Q: The target is Cro protein: MSYGLEWQPQGVRNTLATNNIETVAELARFLGVGSSTVYDAFDRNWAGRATPTLIDAMCQKFGIPMSQIVVEPMTKARPKQIRARRAVTVV

The starting nanobody binder, numbered sequentially along its chain, is: QVQLQESGGGVVGPGGSLRLACAFSGRTSSILIVAWFRQTPGEERDFVAAITWGGGSTSYGDFVEGRFTITRDNAKNTVNLQMNFLKPEDTADYYCAAYVSRGGGDYDVYWGQGTQVTVSS

Computed backbone of the complex, before any changes:
Amino acid sequence: MSYGLEWQPQGVRNTLATNNIETVAELARFLGVGSSTVYDAFDRNWAGRATPTLIDAMCQKFGIPMSQIVVEPMTKARPKQIRARRAVTVV
Amino acid sequence: QVQLQESGGGVVGPGGSLRLACAFSGRTSSILIVAWFRQTPGEERDFVAAITWGGGSTSYGDFVEGRFTITRDNAKNTVNLQMNFLKPEDTADYYCAAYVSRGGGDYDVYWGQGTQVTVSS
Repeated sequence: MSYGLEWQPQGVRNTLATNNIETVAELARFLGVGSSTVYDAFDRNWAGRATPTLIDAMCQKFGIPMSQIVVEPMTKARPKQIRARRAVTVV
Repeated sequence: QVQLQESGGGVVGPGGSLRLACAFSGRTSSILIVAWFRQTPGEERDFVAAITWGGGSTSYGDFVEGRFTITRDNAKNTVNLQMNFLKPEDTADYYCAAYVSRGGGDYDVYWGQGTQVTVSS
């Protein structure tokens, strides 16, 4: 999705670790949301499309800026750099 | 549906300030995140700033360098972008965008029509 919201997986995992949160149940309890609200994000290990409702809850309850857990919105998700100084775009 | 209207653009000299506003109408209770982007002709839109509607947490693009501040006014259904220490490089069309819940963790993005900011020496 152009200009879509994506998690920053390491930022999320660092935030969870700092707050001693390891499970769906612990995060859901801390945020005051149902387990189904957080399950998919945990299952995907915080990769990919972020949920705005969950972003808002996490920023509020952890007391952190959005930039700590969400990538800046861009035209589309940036592909990973695949190994070279000059990017190999296919194959 | 959500409608967005930007205002507050204009012409200023380098080092000047402007305050942009984005007003929302329609089903505004579903707005979760509001962002500002900017665009020069022939280029894609660059991220400027974002704010969560509930908690008010923010994010800024690297080029902002502490010069801009995004705030929300829930009573007026507006989001503002205070822009200080403006440079010629900040010249662009500025667009607000609303990330609006569709349920099930899904969302849509709604755009305003833009407001021009021109910083000229």

All structures and binding outcomes here are computational estimates, not measurements.

What happens on changing the binder's Thr52 to Tyr, in CDR2?

A: This mutant is a far poorer predicted binder than the starting design, which remains the template. Threonine hydrogen-bonds to target Asp56 and rests against it and Met66. Tyrosine gives no reliable pose, perhaps because its ring is too bulky.

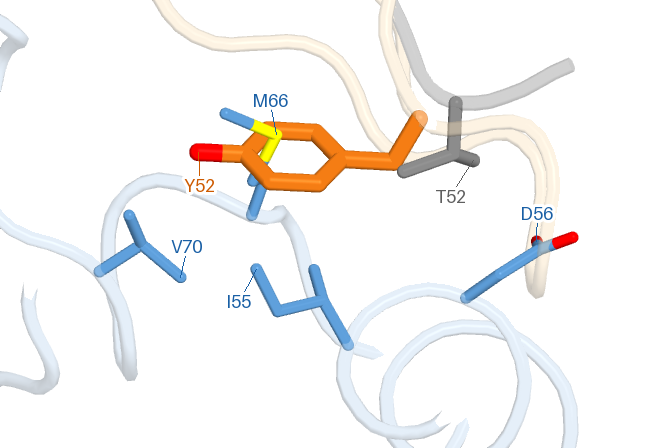
Thr52 to Tyr near target Asp56 and Met66, with the old side chain gray, the new one orange and target residues blue. In every panel, a dashed line is a polar contact in that particular model; the text goes by what most predictions agree on, which may be fewer bonds.

Q: What about Gly54 to Ala, in the same loop?

A: The substitution is computed to be favorable, and this mutant becomes the template. Glycine's backbone hydrogen-bonds to target Asp56, whereas alanine only grazes it, and binder Ile33 loses contact with target Ile55. These contacts do not explain the gain.

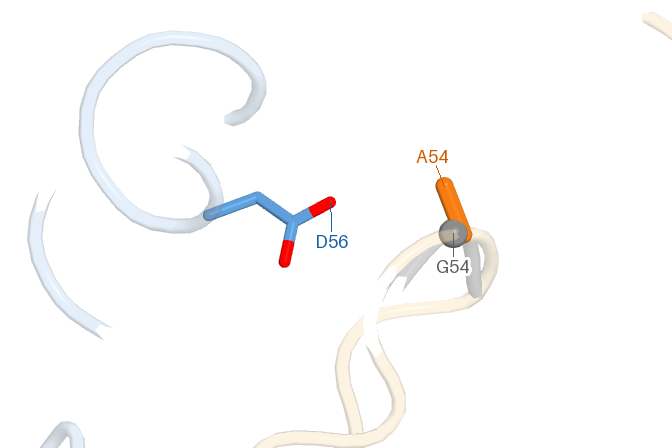
Gly54 to Ala beside target Asp56.

Q: And Tyr107 to Val, in CDR3?

A: It greatly underperforms the template in silico. Tyrosine lies against target Met1, Leu5, Arg49 and Pro52 and hydrogen-bonds to the Leu5 backbone. Valine probably cannot span that surface, and no dependable pose emerges.

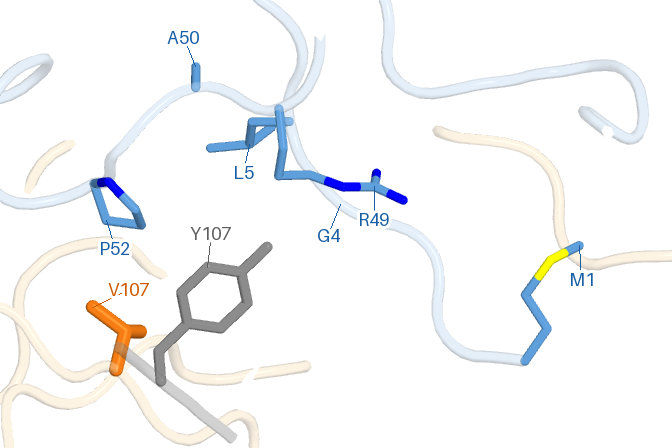
Tyr107 to Val among target Met1, Leu5, Arg49 and Pro52.

Q: How does Tyr99 to Met, also in CDR3, fare?

A: It is computed to be strongly unfavorable. Tyrosine hydrogen-bonds to the backbone of target Tyr3 and touches Leu5. Methionine lacks both ring and hydroxyl, which may be why the binder's placement becomes uncertain.

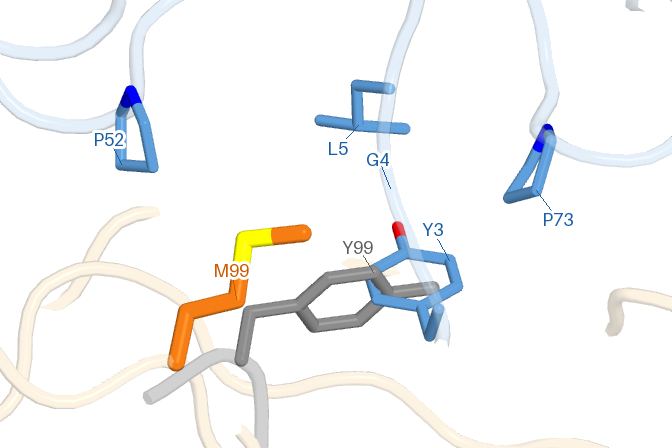
Tyr99 to Met near target Tyr3 and Leu5.

Q: What does Thr52 to Ile do?

A: It makes a much poorer predicted binder. Isoleucine adds contacts with Ile55 and Cys59 on the target helix but gives up the hydrogen bond to Asp56. Extra nonpolar contact apparently cannot replace a polar partner for that carboxylate.

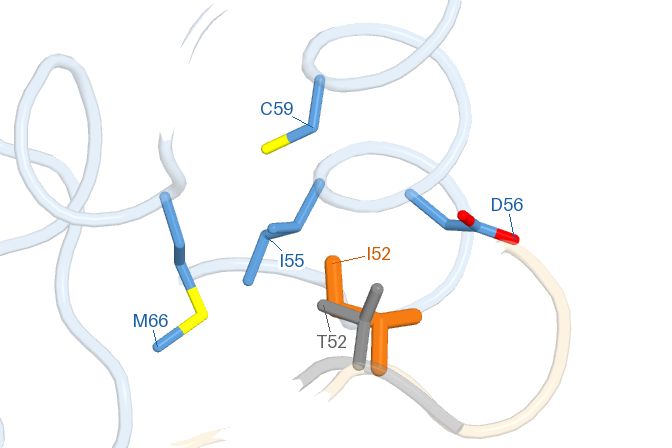
Thr52 to Ile with target Ile55, Asp56, Cys59 and Met66.

Q: What about Val109 to Ile, in CDR3?

A: This mutant outperforms the template in silico and replaces it, keeping Ala54. Valine has no consistent target contact, while isoleucine reaches target Met1 and Tyr3. One more carbon seems enough to meet these largely hydrophobic side chains at the target's N-terminus.

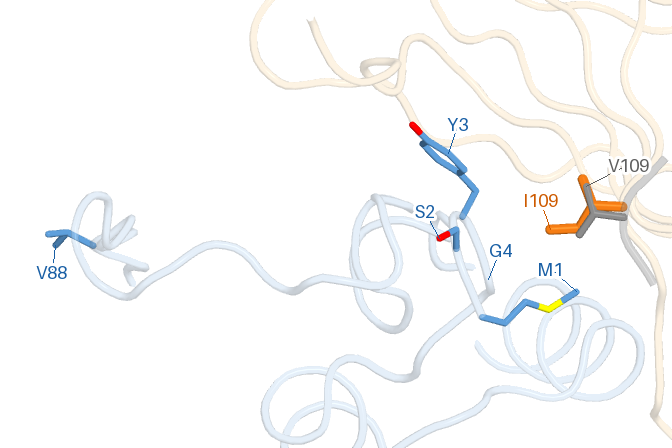
Val109 to Ile near target Met1 and Tyr3.

Q: And Ser57 to Lys, in CDR2?

A: The substitution is computed to be highly unfavorable. Both residues touch target Cys59, so the contacts leave the loss unexplained. The site may simply suit a small side chain.

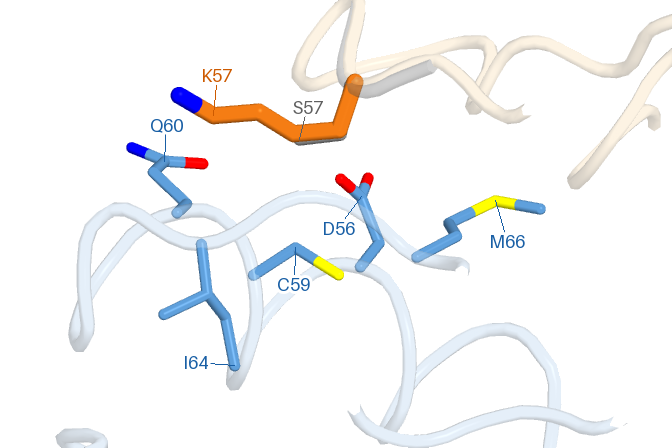
Ser57 to Lys near target Cys59 and Ile64.

Q: What comes of Ile109 to Arg?

A: A far poorer predicted binder results, with no well-defined pose. Isoleucine's packing against target Met1 and Tyr3 is presumably hard to reproduce with a long, charged side chain.

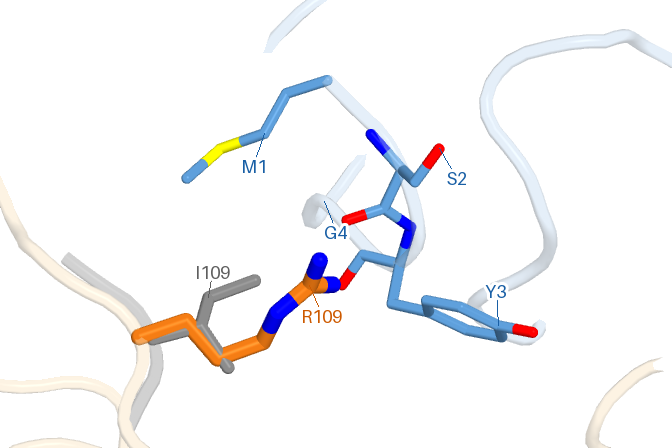
Ile109 to Arg beside target Met1 and Tyr3.

Q: How about Ser59 to Arg, in CDR2?

A: It underperforms by a wide margin in silico. Arginine keeps serine's contacts with target Met66 and Ser67 and also reaches Glu72, but the backbone hydrogen bond between binder Thr58 and target Met66 disappears. Losing that main-chain pairing probably outweighs approaching an acidic residue.

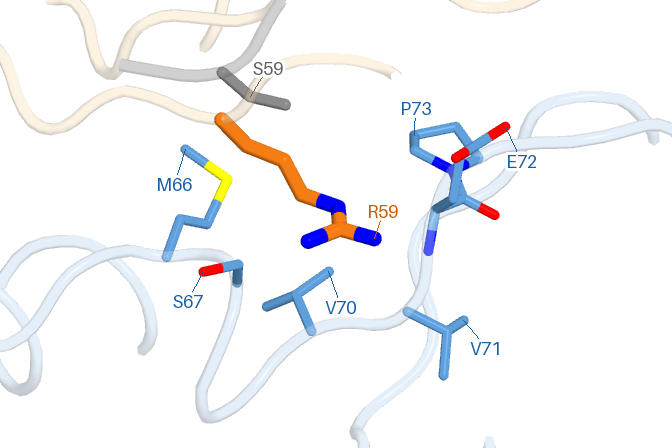
Ser59 to Arg with target Met66, Ser67 and Glu72.

Q: And Ile33 to Arg, in CDR1?

A: This is computed to be very unfavorable. Isoleucine sits against target Pro52, while the mutant has no trustworthy pose. Proline's nonpolar ring is likely a poor neighbor for a bulky, charged group.

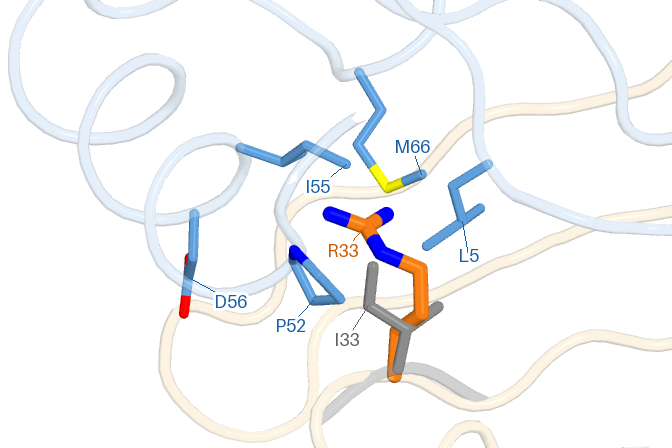
Ile33 to Arg near target Pro52 and Ile55.

Q: What does Tyr99 to Arg give?

A: It gives a much poorer predicted binder that cannot be placed reliably. Arginine can donate hydrogen bonds, but it seemingly cannot stand in for a ring that meets target Leu5 while holding a hydroxyl at the Tyr3 backbone.

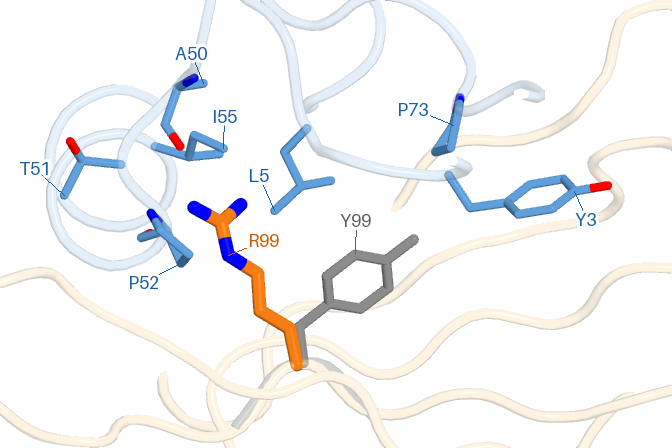
Tyr99 to Arg near target Tyr3, Leu5 and Pro52.

Q: How does Gly55 to Arg, in CDR2, compare?

A: In silico it underperforms the template severely. Glycine's backbone hydrogen bond to target Asp56 gives way to packing against Asp56 and Gln60. Farther off, binder Glu44 loses target Thr75, and binder Tyr107 and Ile109 both lose target Met1. Bulk here may disturb how the whole binder sits.

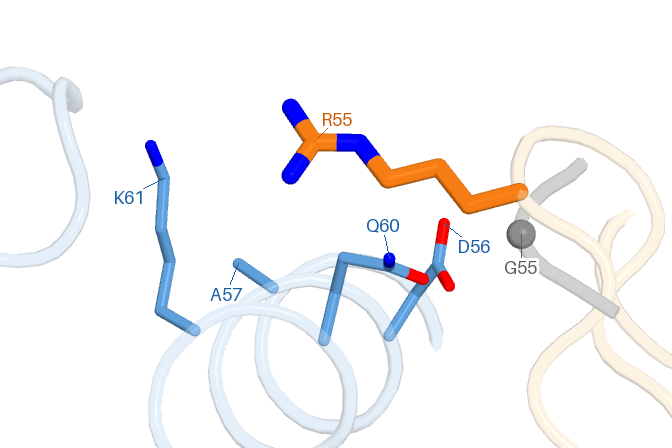
Gly55 to Arg beside target Asp56 and Gln60.

Q: What about Ile33 to Thr?

A: The mutant is a far poorer predicted binder. Where isoleucine rests on target Pro52, threonine only brushes Pro52 and Leu5, and binder Tyr107 stops packing against target Leu5. A smaller, more polar residue probably underfills this hydrophobic patch.

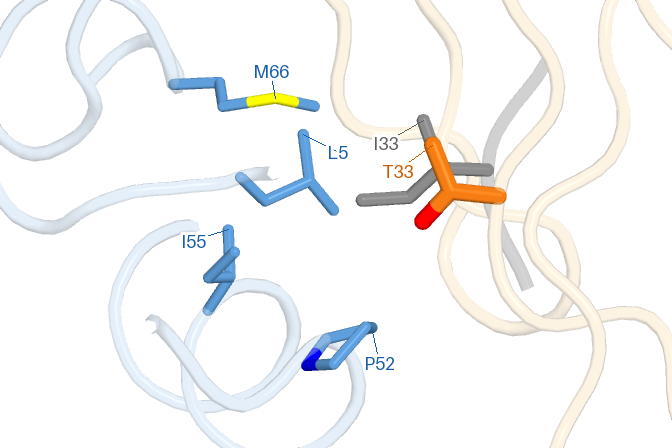
Ile33 to Thr near target Leu5 and Pro52.

Q: And Ser59 to Thr?

A: It is computed to be unfavorable, though less so than arginine. Threonine keeps target Met66 but loses Ser67, and binder Glu44 parts from target Thr75. The backbone bond from binder Thr58 to target Met66 again disappears, suggesting that even an added methyl hinders close approach.

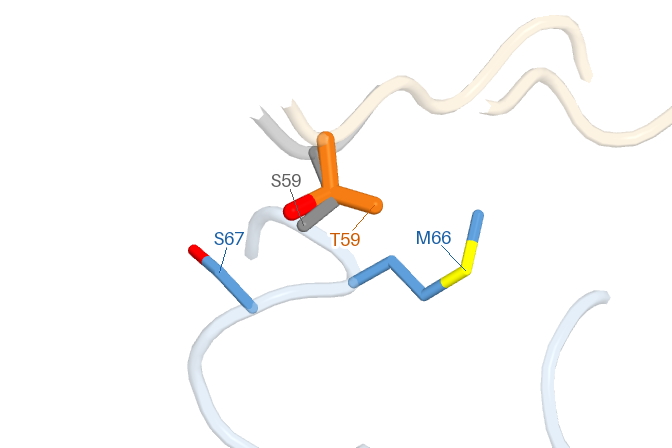
Ser59 to Thr with target Met66 and Ser67.

Q: What happens with Ser57 to Leu?

A: It underperforms heavily in silico. Leucine still touches target Cys59, but the binder shifts: its Glu44 trades target Thr75 for Met1, its Thr58 loses the bond to target Met66, and its Ser59 leaves target Ser67. Together with the lysine mutant, this suggests that room is limited.

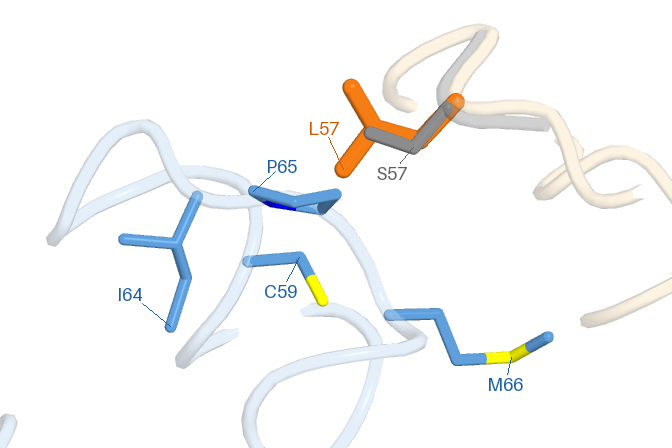
Ser57 to Leu near target Cys59 and Met66.

Q: How about Thr52 to Ser?

A: This substitution is computed to be strongly unfavorable. Serine preserves the hydrogen bond and packing with target Asp56, and binder Ile33 gains target Met66. However, binder Glu44 loses target Thr75, and binder Tyr107 and Ile109 lose target Met1. The local contacts offer no explanation, though threonine's methyl may help set the loop's geometry.

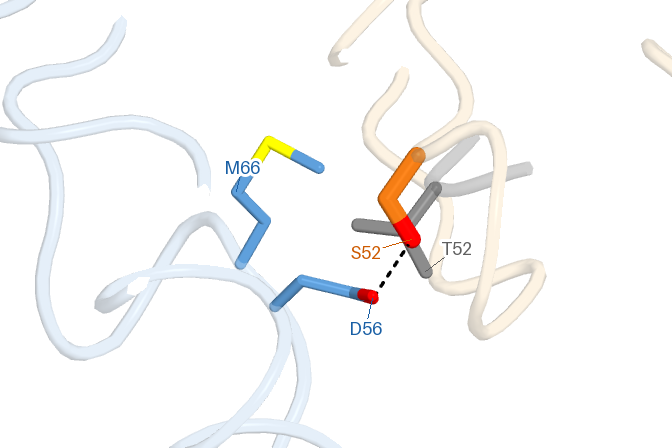
Thr52 to Ser beside target Asp56 and Met66.

Q: What does Tyr99 to Leu do?

A: It yields a much poorer predicted binder, without a credible pose. Leucine is hydrophobic but cannot supply tyrosine's hydrogen bond to the backbone of target Tyr3. Ring and hydroxyl may both matter, as no mutant separates their roles.

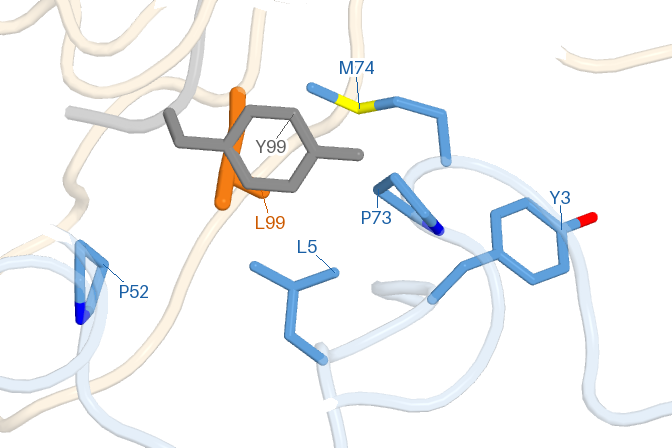
Tyr99 to Leu near target Tyr3, Leu5 and Pro73.

Q: And Tyr107 to Leu?

A: The mutant greatly underperforms in silico, and its placement is uncertain. Although larger than valine, leucine also appears unable to replace a tyrosine that bridges target Met1, Leu5, Arg49 and Pro52 and hydrogen-bonds to the Leu5 backbone.

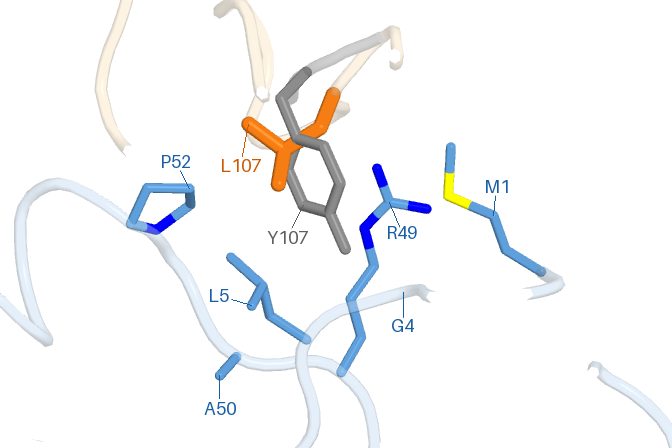
Tyr107 to Leu among target Met1, Leu5, Arg49 and Pro52.

Q: Which design comes out best overall?

A: The template carrying Gly54 to Ala and Val109 to Ile is a far better predicted binder than the start, with a confidently modelled interface. Its sequence is: QVQLQESGGGVVGPGGSLRLACAFSGRTSSILIVAWFRQTPGEERDFVAAITWAGGSTSYGDFVEGRFTITRDNAKNTVNLQMNFLKPEDTADYYCAAYVSRGGGDYDIYWGQGTQVTVSS

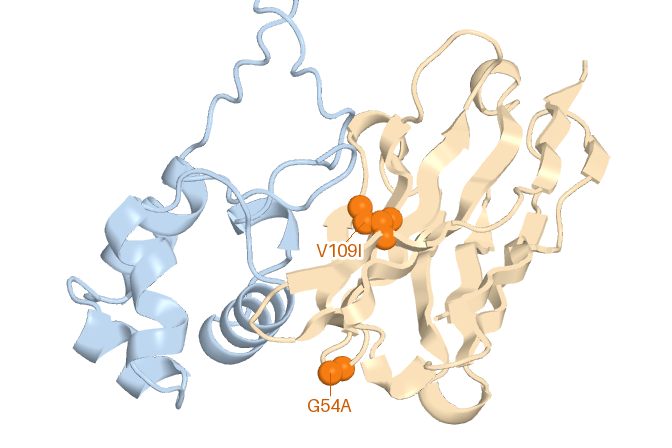
The final complex, with the target pale blue, the binder pale orange and the side chains of binder Ala54 and Ile109 as orange spheres.

Q: What does this target want from a binder?

A: At the target's N-terminal loop, the predictions favor tyrosines at binder positions 99 and 107, combining ring packing with hydrogen bonds to the target backbone, plus isoleucine at 109. The binder's framework residues Phe37, Arg45 and Trp111 meet target Tyr3, and its Asp106 forms a salt bridge with target Arg49, although no substitution tests these.

Along the target helix, they favor hydrophobic isoleucine at binder position 33 against target Pro52, and threonine at binder position 52 to hydrogen-bond with target Asp56. The neighboring binder residues do best small: Ala54, Gly55, Ser57 and Ser59 seem to let the backbone approach target Asp56 and Met66.

The predictions argue against enlarging binder positions 55, 57 or 59, replacing Thr52 or either of those tyrosines, and putting arginine into the hydrophobic contacts.